# Designing a minibinder around a tryptophan on an OB domain

A tryptophan on one of the target's strands marked this binding site, sharing it with a methionine, two asparagines and several charged side chains. The target was an OB domain-containing protein from Actinomycetaceae, possibly represented here by a single domain, and the binder was a 70-residue miniprotein.

Target sequence: MTNRRMTASSLTLPTRLIDQPRTDIAALKPRMRAVVSGRVVAITYPIEGSSMILRAHLKDETGTLIVAWPGRREIPGVHVGARMVVEGNVMYQSSEQLLWNPHFQILEDDDG

Starting binder: QKKIDPADAALLFMKFYEKYGDAKKAFEELKKELKKMGINVSKLEAAIKKNGGDLVYYANEKFFSEYLKQ

This is the structural model for those sequences.
């Protein structure tokens, strides 16, 4: 339980991703903007001599989504077992859906 | 008439980035390809000149939606 409220200094404040409505992975469609949450079940780390892209497999109750970040070898908090929320536009590559370079937030196991 | 869906621009960038393994090179090749398609790249070109490869951290649909519009 949190007793602190955010104080608005303007009419529009940055909204945390955890407060946005989520879309089931199975309901994703090409080019839609989506907010998805789940648990990381696999990570592919970039290897020497290849493009530096970190890929995570995010799973919810309905499916698995690839999330990819270019230019980073590792991201703090992004590991197998992590829960996270991501926001981005759904892209397709070789019939696989993914979010390329999305905004994200790591979810803590127990906030209250 | 000469427009690209920002998601397709992001996908094209991703393909160049995977091919070359270098962000600045990938942006330059993307710029060349977009020019061949007749797409206005003035904002993108200025961003590349100012930031170089660091743009990779922002290279998604939202970025291309902003930097490929008139």
């Amino acid at each position: 339980m949190t007793n602190r409220r955010m104080t608005a200094s303007s009419l529009t404040l940055p909204t945390r991703l955890i407060d946005q409505p989520r879309t089931d992975i199975a309901a994703l469609k090409p080019r839609m903007r989506a907010v998805v949450s789940g648990r990381v079940v696999a990570i592919t780390y970039p290897i020497e001599g290849s493009s530096m892209i970190l890929r995570a497999h995010l799973k919810d109750e309905t499916g698995t989504l690839i999330v990819a970040w270019p230019g980073r070898r590792e991201i703090p908090g992004v590991h197998v077992g992590a829960r996270m929320v991501v926001e981005g536009n759904v892209m397709y590559q070789s019939s696989e859906q993914l979010l390329w370079n999305p905004h994200f937030q790591i979810l803590e196991d127990d906030d209250g | 008439q000469k427009k690209i869906d920002p998601a397709d621009a992001a996908l094209l960038f991703m393909k160049f980035y995977e091919k070359y393994g270098d962000a600045k090179k990938a942006f330059e090749e993307l710029k060349k390809e977009l020019k061949k398609m007749g797409i206005n790249v003035s904002k993108l070109e200025a961003a590349i000149k100012k930031n170089g490869g660091d743009l990779v951290y922002y290279a998604n649909e939202k970025f291309f939606s902003e930097y490929l519009k008139q």

The binder's first helix lay across target Met91 and Trp100, reaching target Arg31 at one end and Ser51 at the other. Binder residues 56 to 62 met target Pro70, Asn101, Asn89 and Glu87. All structures and binding outcomes were computed rather than measured, from a structure prediction model's assessment of the interface. Each step made substitutions in the incumbent, the best binder up to that point.

## 1. A10R+K15R

A10R+K15R ranked worse than the starting design. In the first helix, Ala10 had only grazed target Met91, and Lys15 had no consistent partner. The variant could not be placed reliably on the target. Crowding at position 10 or the added positive charge may have hurt, but neither substitution was tested alone.

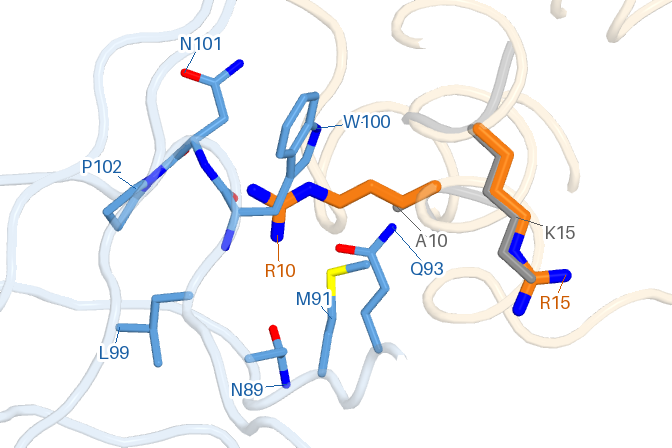
A10R+K15R laid onto the earlier pose near target Met91, Gln93 and Trp100, with old side chains gray, new ones orange and target residues blue. Only one of the repeated predictions is pictured each time, with dashes for its possible hydrogen bonds; the description keeps to bonds found in a majority of the models.

## 2. D8L+F13Y

With D8L+F13Y, predicted affinity fell. Both positions lay in the first helix, where Asp8 had formed a salt bridge with target Arg31 and Phe13 had rested against target Trp100. Leucine removed the charge, while tyrosine added a hydroxyl to a nonpolar contact. Either could explain why no dependable binding arrangement emerged.

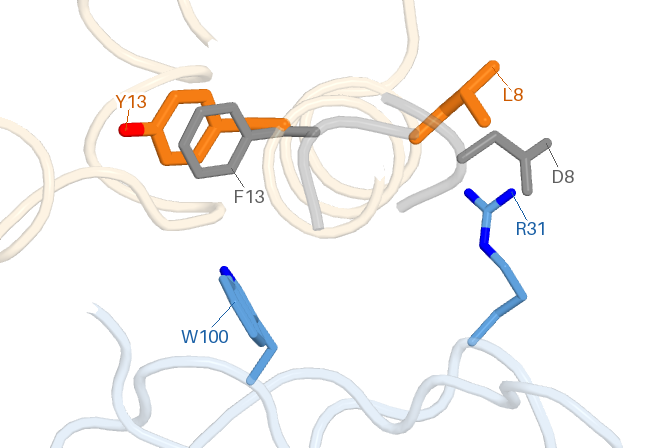
D8L+F13Y with target Arg31 and Trp100.

## 3. A59Q

A59Q came out behind in the prediction. Ala59, in the loop between the binder's fourth and fifth helices, had made a backbone hydrogen bond to target Trp100. The variant's placement was uncertain. Glutamine has the same backbone groups, so the likely difficulty was fitting a longer side chain where the two proteins ran close together.

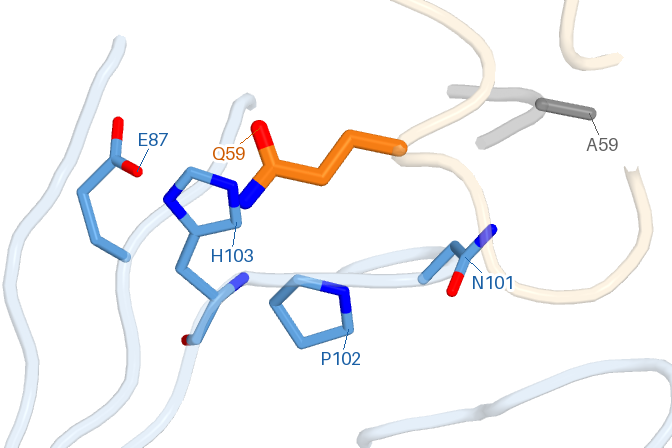
A59Q laid onto the earlier pose beside target Glu87, Asn101, Pro102 and His103.

## 4. L11E

L11E raised predicted affinity and became the incumbent. Leu11, in the first helix, had leaned on target Met91. Glutamate kept that contact and added a salt bridge to target Arg31, while binder Tyr57 gained contact with target Arg72. Glutamate probably suited this spot because its methylene groups can lie against methionine while its carboxylate serves polar neighbors.

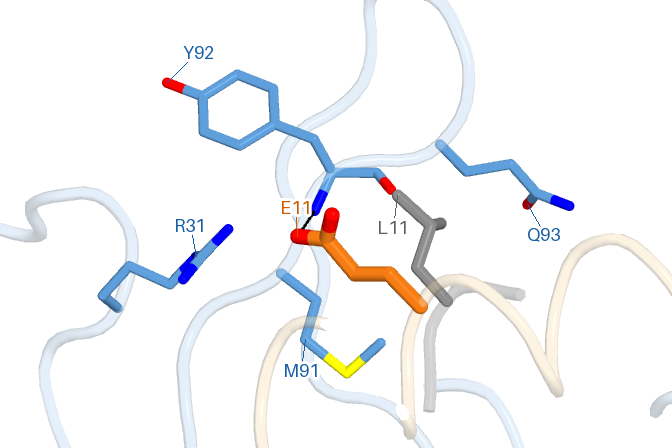
L11E with target Arg31, Met91, Tyr92 and Gln93.

## 5. A7I+N60E

A7I+N60E was superior by the score, and both substitutions were carried forward alongside L11E. In the first helix, Ala7 had hardly reached target Arg31, whereas the larger isoleucine settled against both Arg31 and Asn89. In the binder's loop, Glu60 touched target Asn101 but lacked the hydrogen bond that Asn60 had made to its backbone. This comparison alone could not apportion the gain.

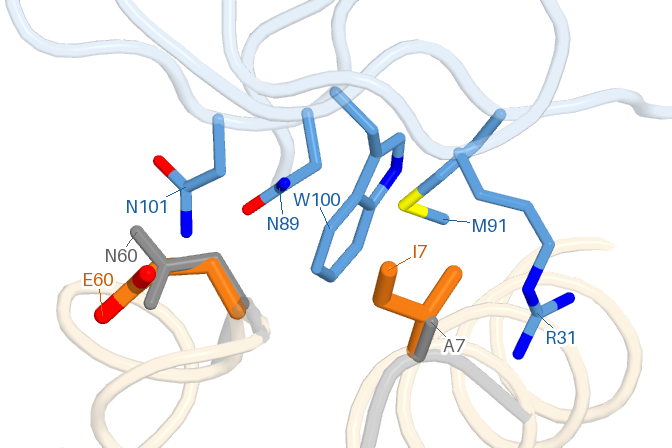
A7I+N60E among target Arg31, Asn89, Met91, Trp100 and Asn101.

## 6. D5P+K19R

Predicted affinity fell sharply with D5P+K19R. Asp5, in the loop before the first helix, had paired with target Arg31, while Lys19, within the helix, had no lasting target contact. No convincing complex was modelled. Proline's lack of charge and its constrained backbone were plausible causes, although a contribution from K19R could not be excluded.

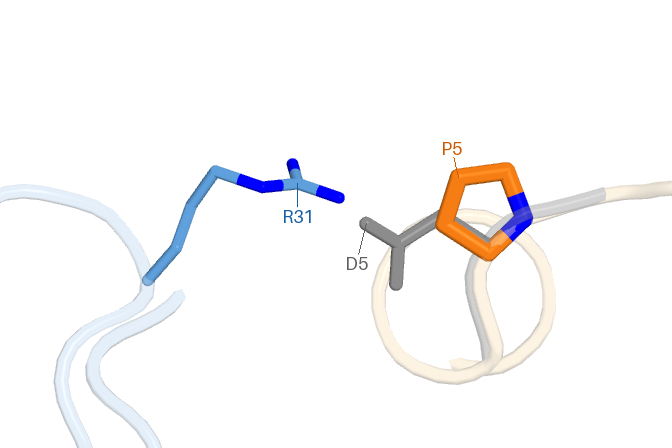
D5P laid onto the earlier pose next to target Arg31.

## 7. D8E+E61K

D8E+E61K ranked far worse than the incumbent. Despite keeping its charge, the longer Glu8 lost the salt bridge to target Arg31. In the fifth helix, Lys61 traded Glu61's contact with target Asn89 for a salt bridge to target Glu87. Binder Ile7 and Tyr17 also gained contacts with target Met91 and Trp100, respectively. The new interactions apparently did not repay the loss of the old ones.

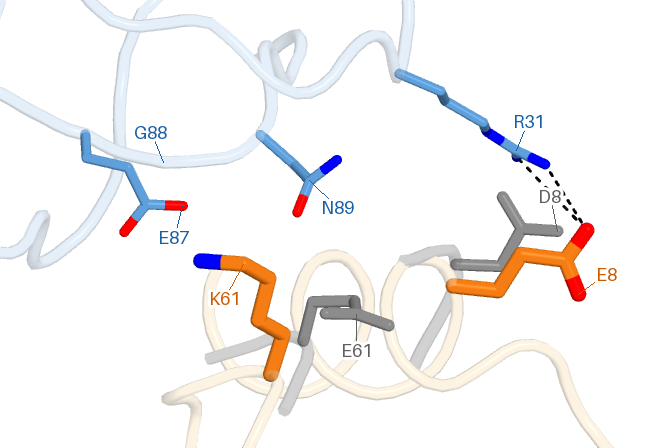
D8E+E61K with target Arg31, Glu87 and Asn89.

## 8. K15Q

K15Q left predicted affinity essentially unchanged and was not adopted. Neither lysine nor glutamine at this first-helix position engaged the target consistently, which suggested that the positive charge there mattered little to the interface.

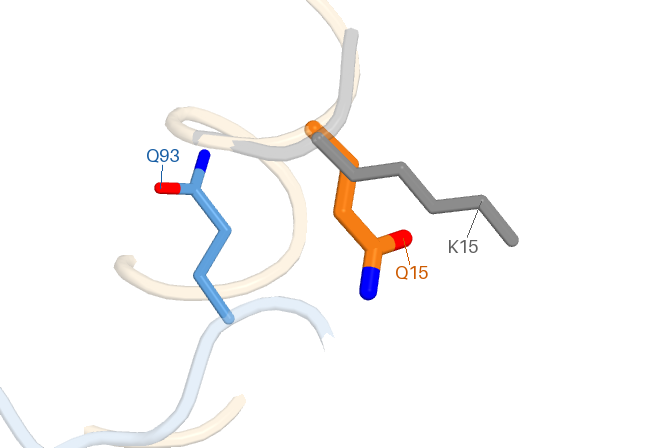
K15Q with target Gln93.

## 9. V56T

V56T was inferior by the score. In the fourth helix, threonine preserved both valine's contact with target Pro70 and its backbone hydrogen bond to target Asn101, so the contacts did not explain the decline. The two residues have similar shapes, and a hydroxyl may simply have suited the nonpolar proline ring less well than a methyl group.

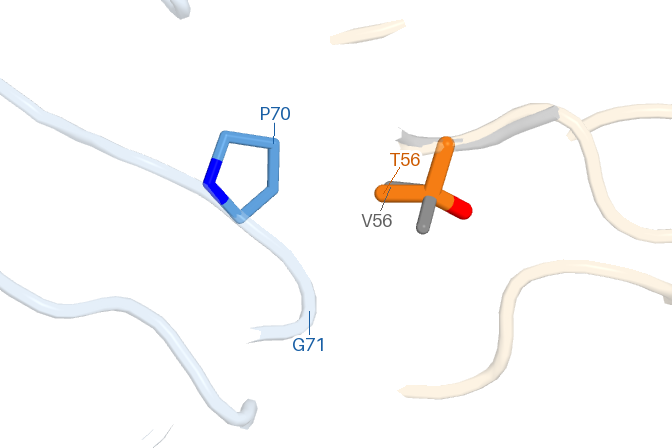
V56T near target Pro70 and Gly71, with the old binder laid onto the new pose.

## 10. D8E+Y17I

D8E+Y17I came out far behind in the prediction. Tyr17, in the first helix, had nestled among target Ser51, Met52, Ile53 and Pro70, hydrogen bonding to the backbone of target Met52 and Gly71. Isoleucine has neither its reach nor its hydroxyl, and the variant had no trustworthy placement. D8E, which altered a partner of target Arg31, may have shared the responsibility.

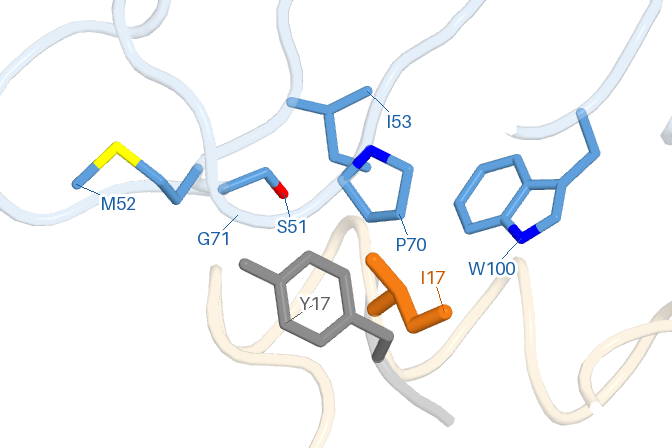
Y17I among target Ser51, Met52, Ile53, Pro70 and Gly71.

## 11. E18I+Y57N

E18I+Y57N ranked about level with the incumbent, which was retained. In the first helix, Ile18 gave up Glu18's salt bridge to target Arg55 and hydrogen bond to target Gln93, but lay against Gln93 and kept the backbone bond to target Ser51. In the fourth helix, Asn57 only skimmed target Gly71 and Arg72, where Tyr57 had rested. Binder Tyr17 gained contact with target Trp100. The lost interactions were presumably either minor or offset by the new packing.

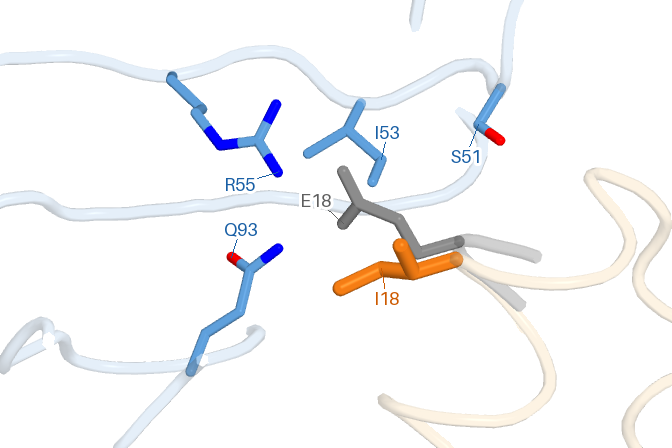
E18I with target Ser51, Ile53, Arg55 and Gln93.

## 12. I7A+E11N

I7A+E11N brought a large decrease in predicted affinity. Alanine removed the bulk that had reached target Arg31 and Asn89, and asparagine put a shorter, neutral side chain where Glu11 had met target Met91. The model found no reliable way to seat this binder, possibly because neighboring turns of the first helix lost support together.

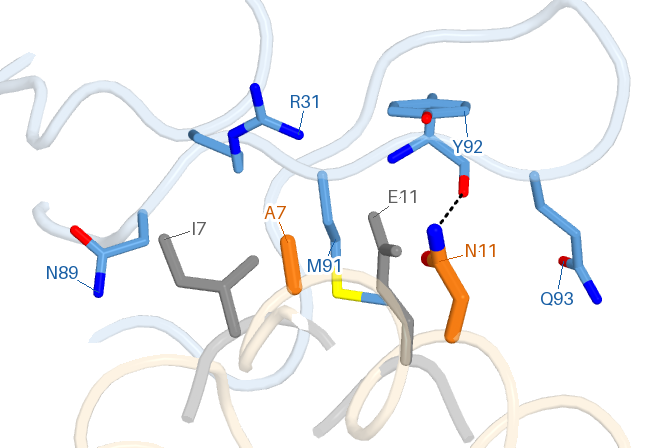
I7A+E11N with target Arg31, Asn89, Met91 and Tyr92.

## 13. E11K

On its own, E11K was far inferior by the score. Glu11 had lain against target Met91, whereas the lysine variant had no well-defined position on the target. Lysine also offers methylene groups for packing, so the reversed charge was the likelier problem, given the nearby positive charge of target Arg31.

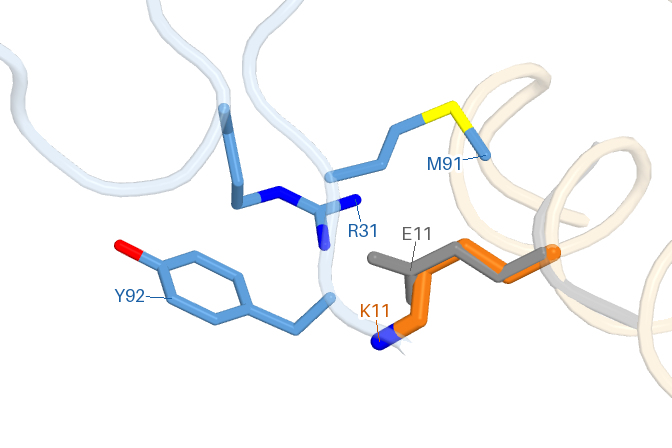
E11K laid onto the earlier pose near target Arg31, Met91 and Tyr92.

## 14. E61W

Predicted affinity decreased with E61W. Tryptophan kept this fifth-helix position against target Asn89 and even added a hydrogen bond to it, so the contacts offered no clear explanation. The bulk of the ring or the loss of negative charge may have cost more than that bond supplied.

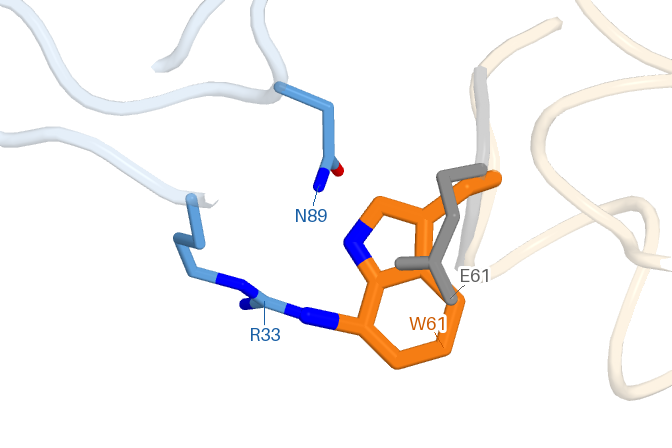
E61W beside target Arg33 and Asn89.

## 15. E60N

E60N ranked far better and became the incumbent. Restoring the loop's original asparagine recovered its hydrogen bond to the backbone of target Asn101. Binder Tyr57 regained its backbone bond to that residue, binder Glu61 bonded to the backbone of target Asn89, and binder Glu18 settled against target Gln93. An amide can donate a hydrogen bond where a carboxylate cannot, which may have aligned the whole loop.

This design differed from that of step 4 only by A7I. The gain in step 5 therefore appeared to have come from isoleucine, in spite of N60E.

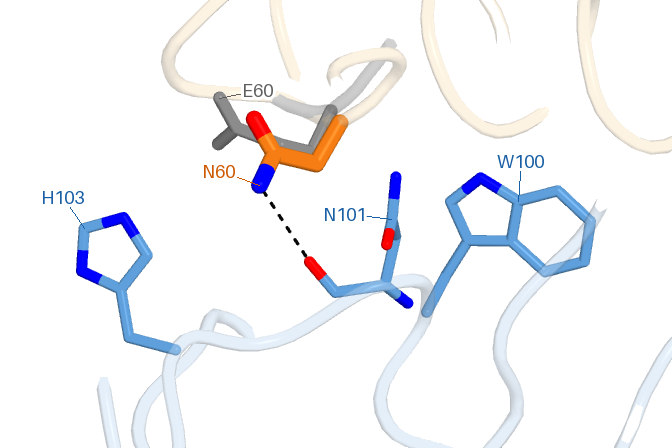
E60N with target Trp100, Asn101 and His103.

## 16. Y17V+Y58V

With Y17V+Y58V, predicted affinity fell steeply. Val17 kept the backbone bond to target Ser51 and touched target Ile53 and Trp100, but lost tyrosine's contact with target Pro70 and its hydrogen bonds to Met52 and Gly71. In the fourth helix, Val58 lost Tyr58's contact with target Met1, and neighboring Ala59 lost a backbone bond to target Asn101. Valine seemed too short for position 17, though both parts of the interface were disturbed.

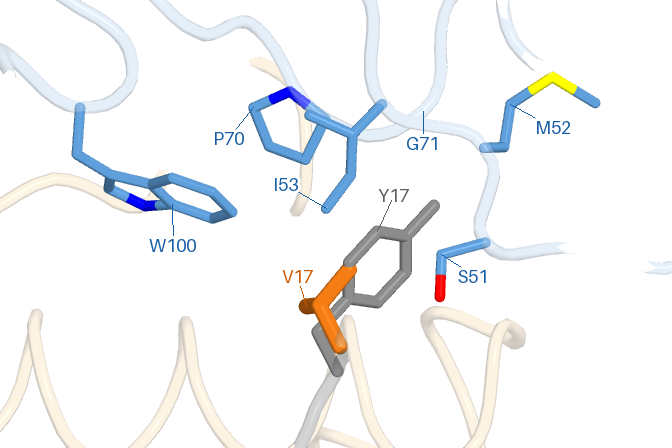
Y17V among target Ser51, Met52, Ile53, Pro70, Gly71 and Trp100.

## 17. Y17L+N60T

Y17L+N60T finished far behind the incumbent in the prediction, and no credible bound arrangement emerged. Leucine could offer nonpolar bulk, but no hydroxyl for the backbone of target Met52 and Gly71. Threonine, though polar, may have been too short to reproduce Asn60's bond to the backbone of target Asn101. Their separate costs remained unknown.

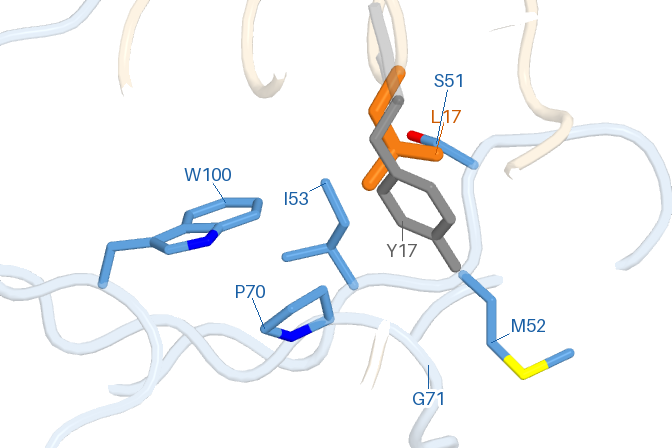
Y17L with target Met52, Ile53, Pro70 and Gly71.

## 18. N60Y+E61A

N60Y+E61A was far inferior by the score. Tyr60 still touched target Asn101 but made no hydrogen bond to its backbone. Ala61 scarcely reached target Asn89, giving up Glu61's hydrogen bond there and its contact with target Met91. Binder Lys62 also lost its salt bridge to target Glu87. A new contact between binder Met14 and target Gln93 evidently could not make up for this depleted polar network.

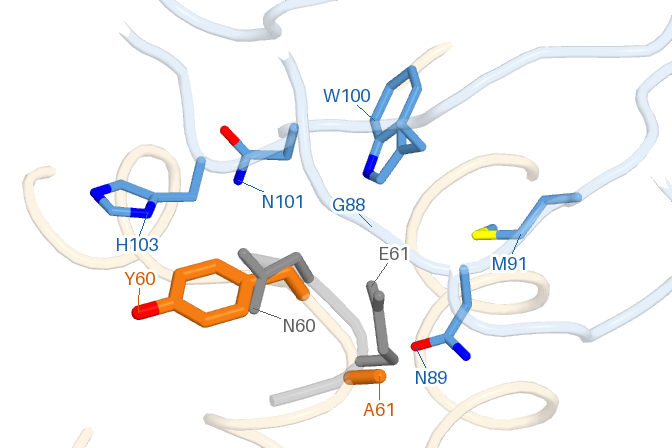
N60Y+E61A with target Asn89, Met91, Trp100 and Asn101.

## 19. D5I

D5I greatly decreased predicted affinity. Isoleucine in this loop only brushed target Arg31, where aspartate had formed a salt bridge. Binder Glu11 and Glu61 lost their hydrogen bonds to the backbone of target Tyr92 and Asn89, respectively, and Glu61 left target Met91, although binder Met14 gained contact with target Gln93. Such widespread changes from one substitution suggested that Asp5 helped position the binder as a whole.

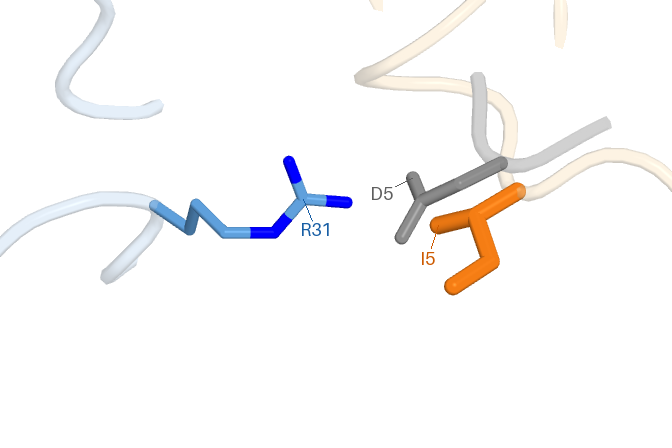
D5I next to target Arg31.

## The resulting design and the target's preferences

The best design was the incumbent from step 15. It carried A7I+L11E and ranked far better than the starting binder.

Final binder: QKKIDPIDAAELFMKFYEKYGDAKKAFEELKKELKKMGINVSKLEAAIKKNGGDLVYYANEKFFSEYLKQ

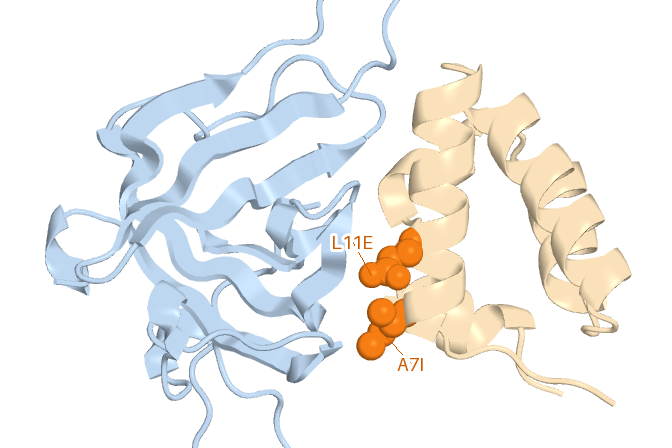
The final complex, with the target pale blue, the binder pale orange and the side chains of A7I+L11E as orange spheres.

Around target Arg31 and Met91, the predictions favored acidic binder residues with some nonpolar bulk among them: Asp5 for its salt bridge, Ile7 against target Arg31 and Asn89, and Glu11 against target Met91. In the final model, Glu11's polar partner was the backbone of target Tyr92 instead of Arg31. Binder Asp8 also appeared worth keeping, though it was only changed in pairs.

Elsewhere, the predictions favored side chains able to hydrogen bond to the target's backbone: binder Asn60 at target Asn101, Glu61 at target Asn89, and Tyr17 at target Met52 and Gly71. Every variant lacking Tyr17 ranked far worse, although each carried a second substitution. A small Ala59 and a nonpolar Val56 were preferred to the alternatives tried. Binder Phe13 and Met14 covered target Trp100 but were never tested individually, while positions 15, 18 and 57 appeared more tolerant.

The predictions argued against removing the acid at binder position 5, reversing the charge at 11, enlarging 59 or 61, and giving up the hydrogen-bonding side chains at 17 and 60.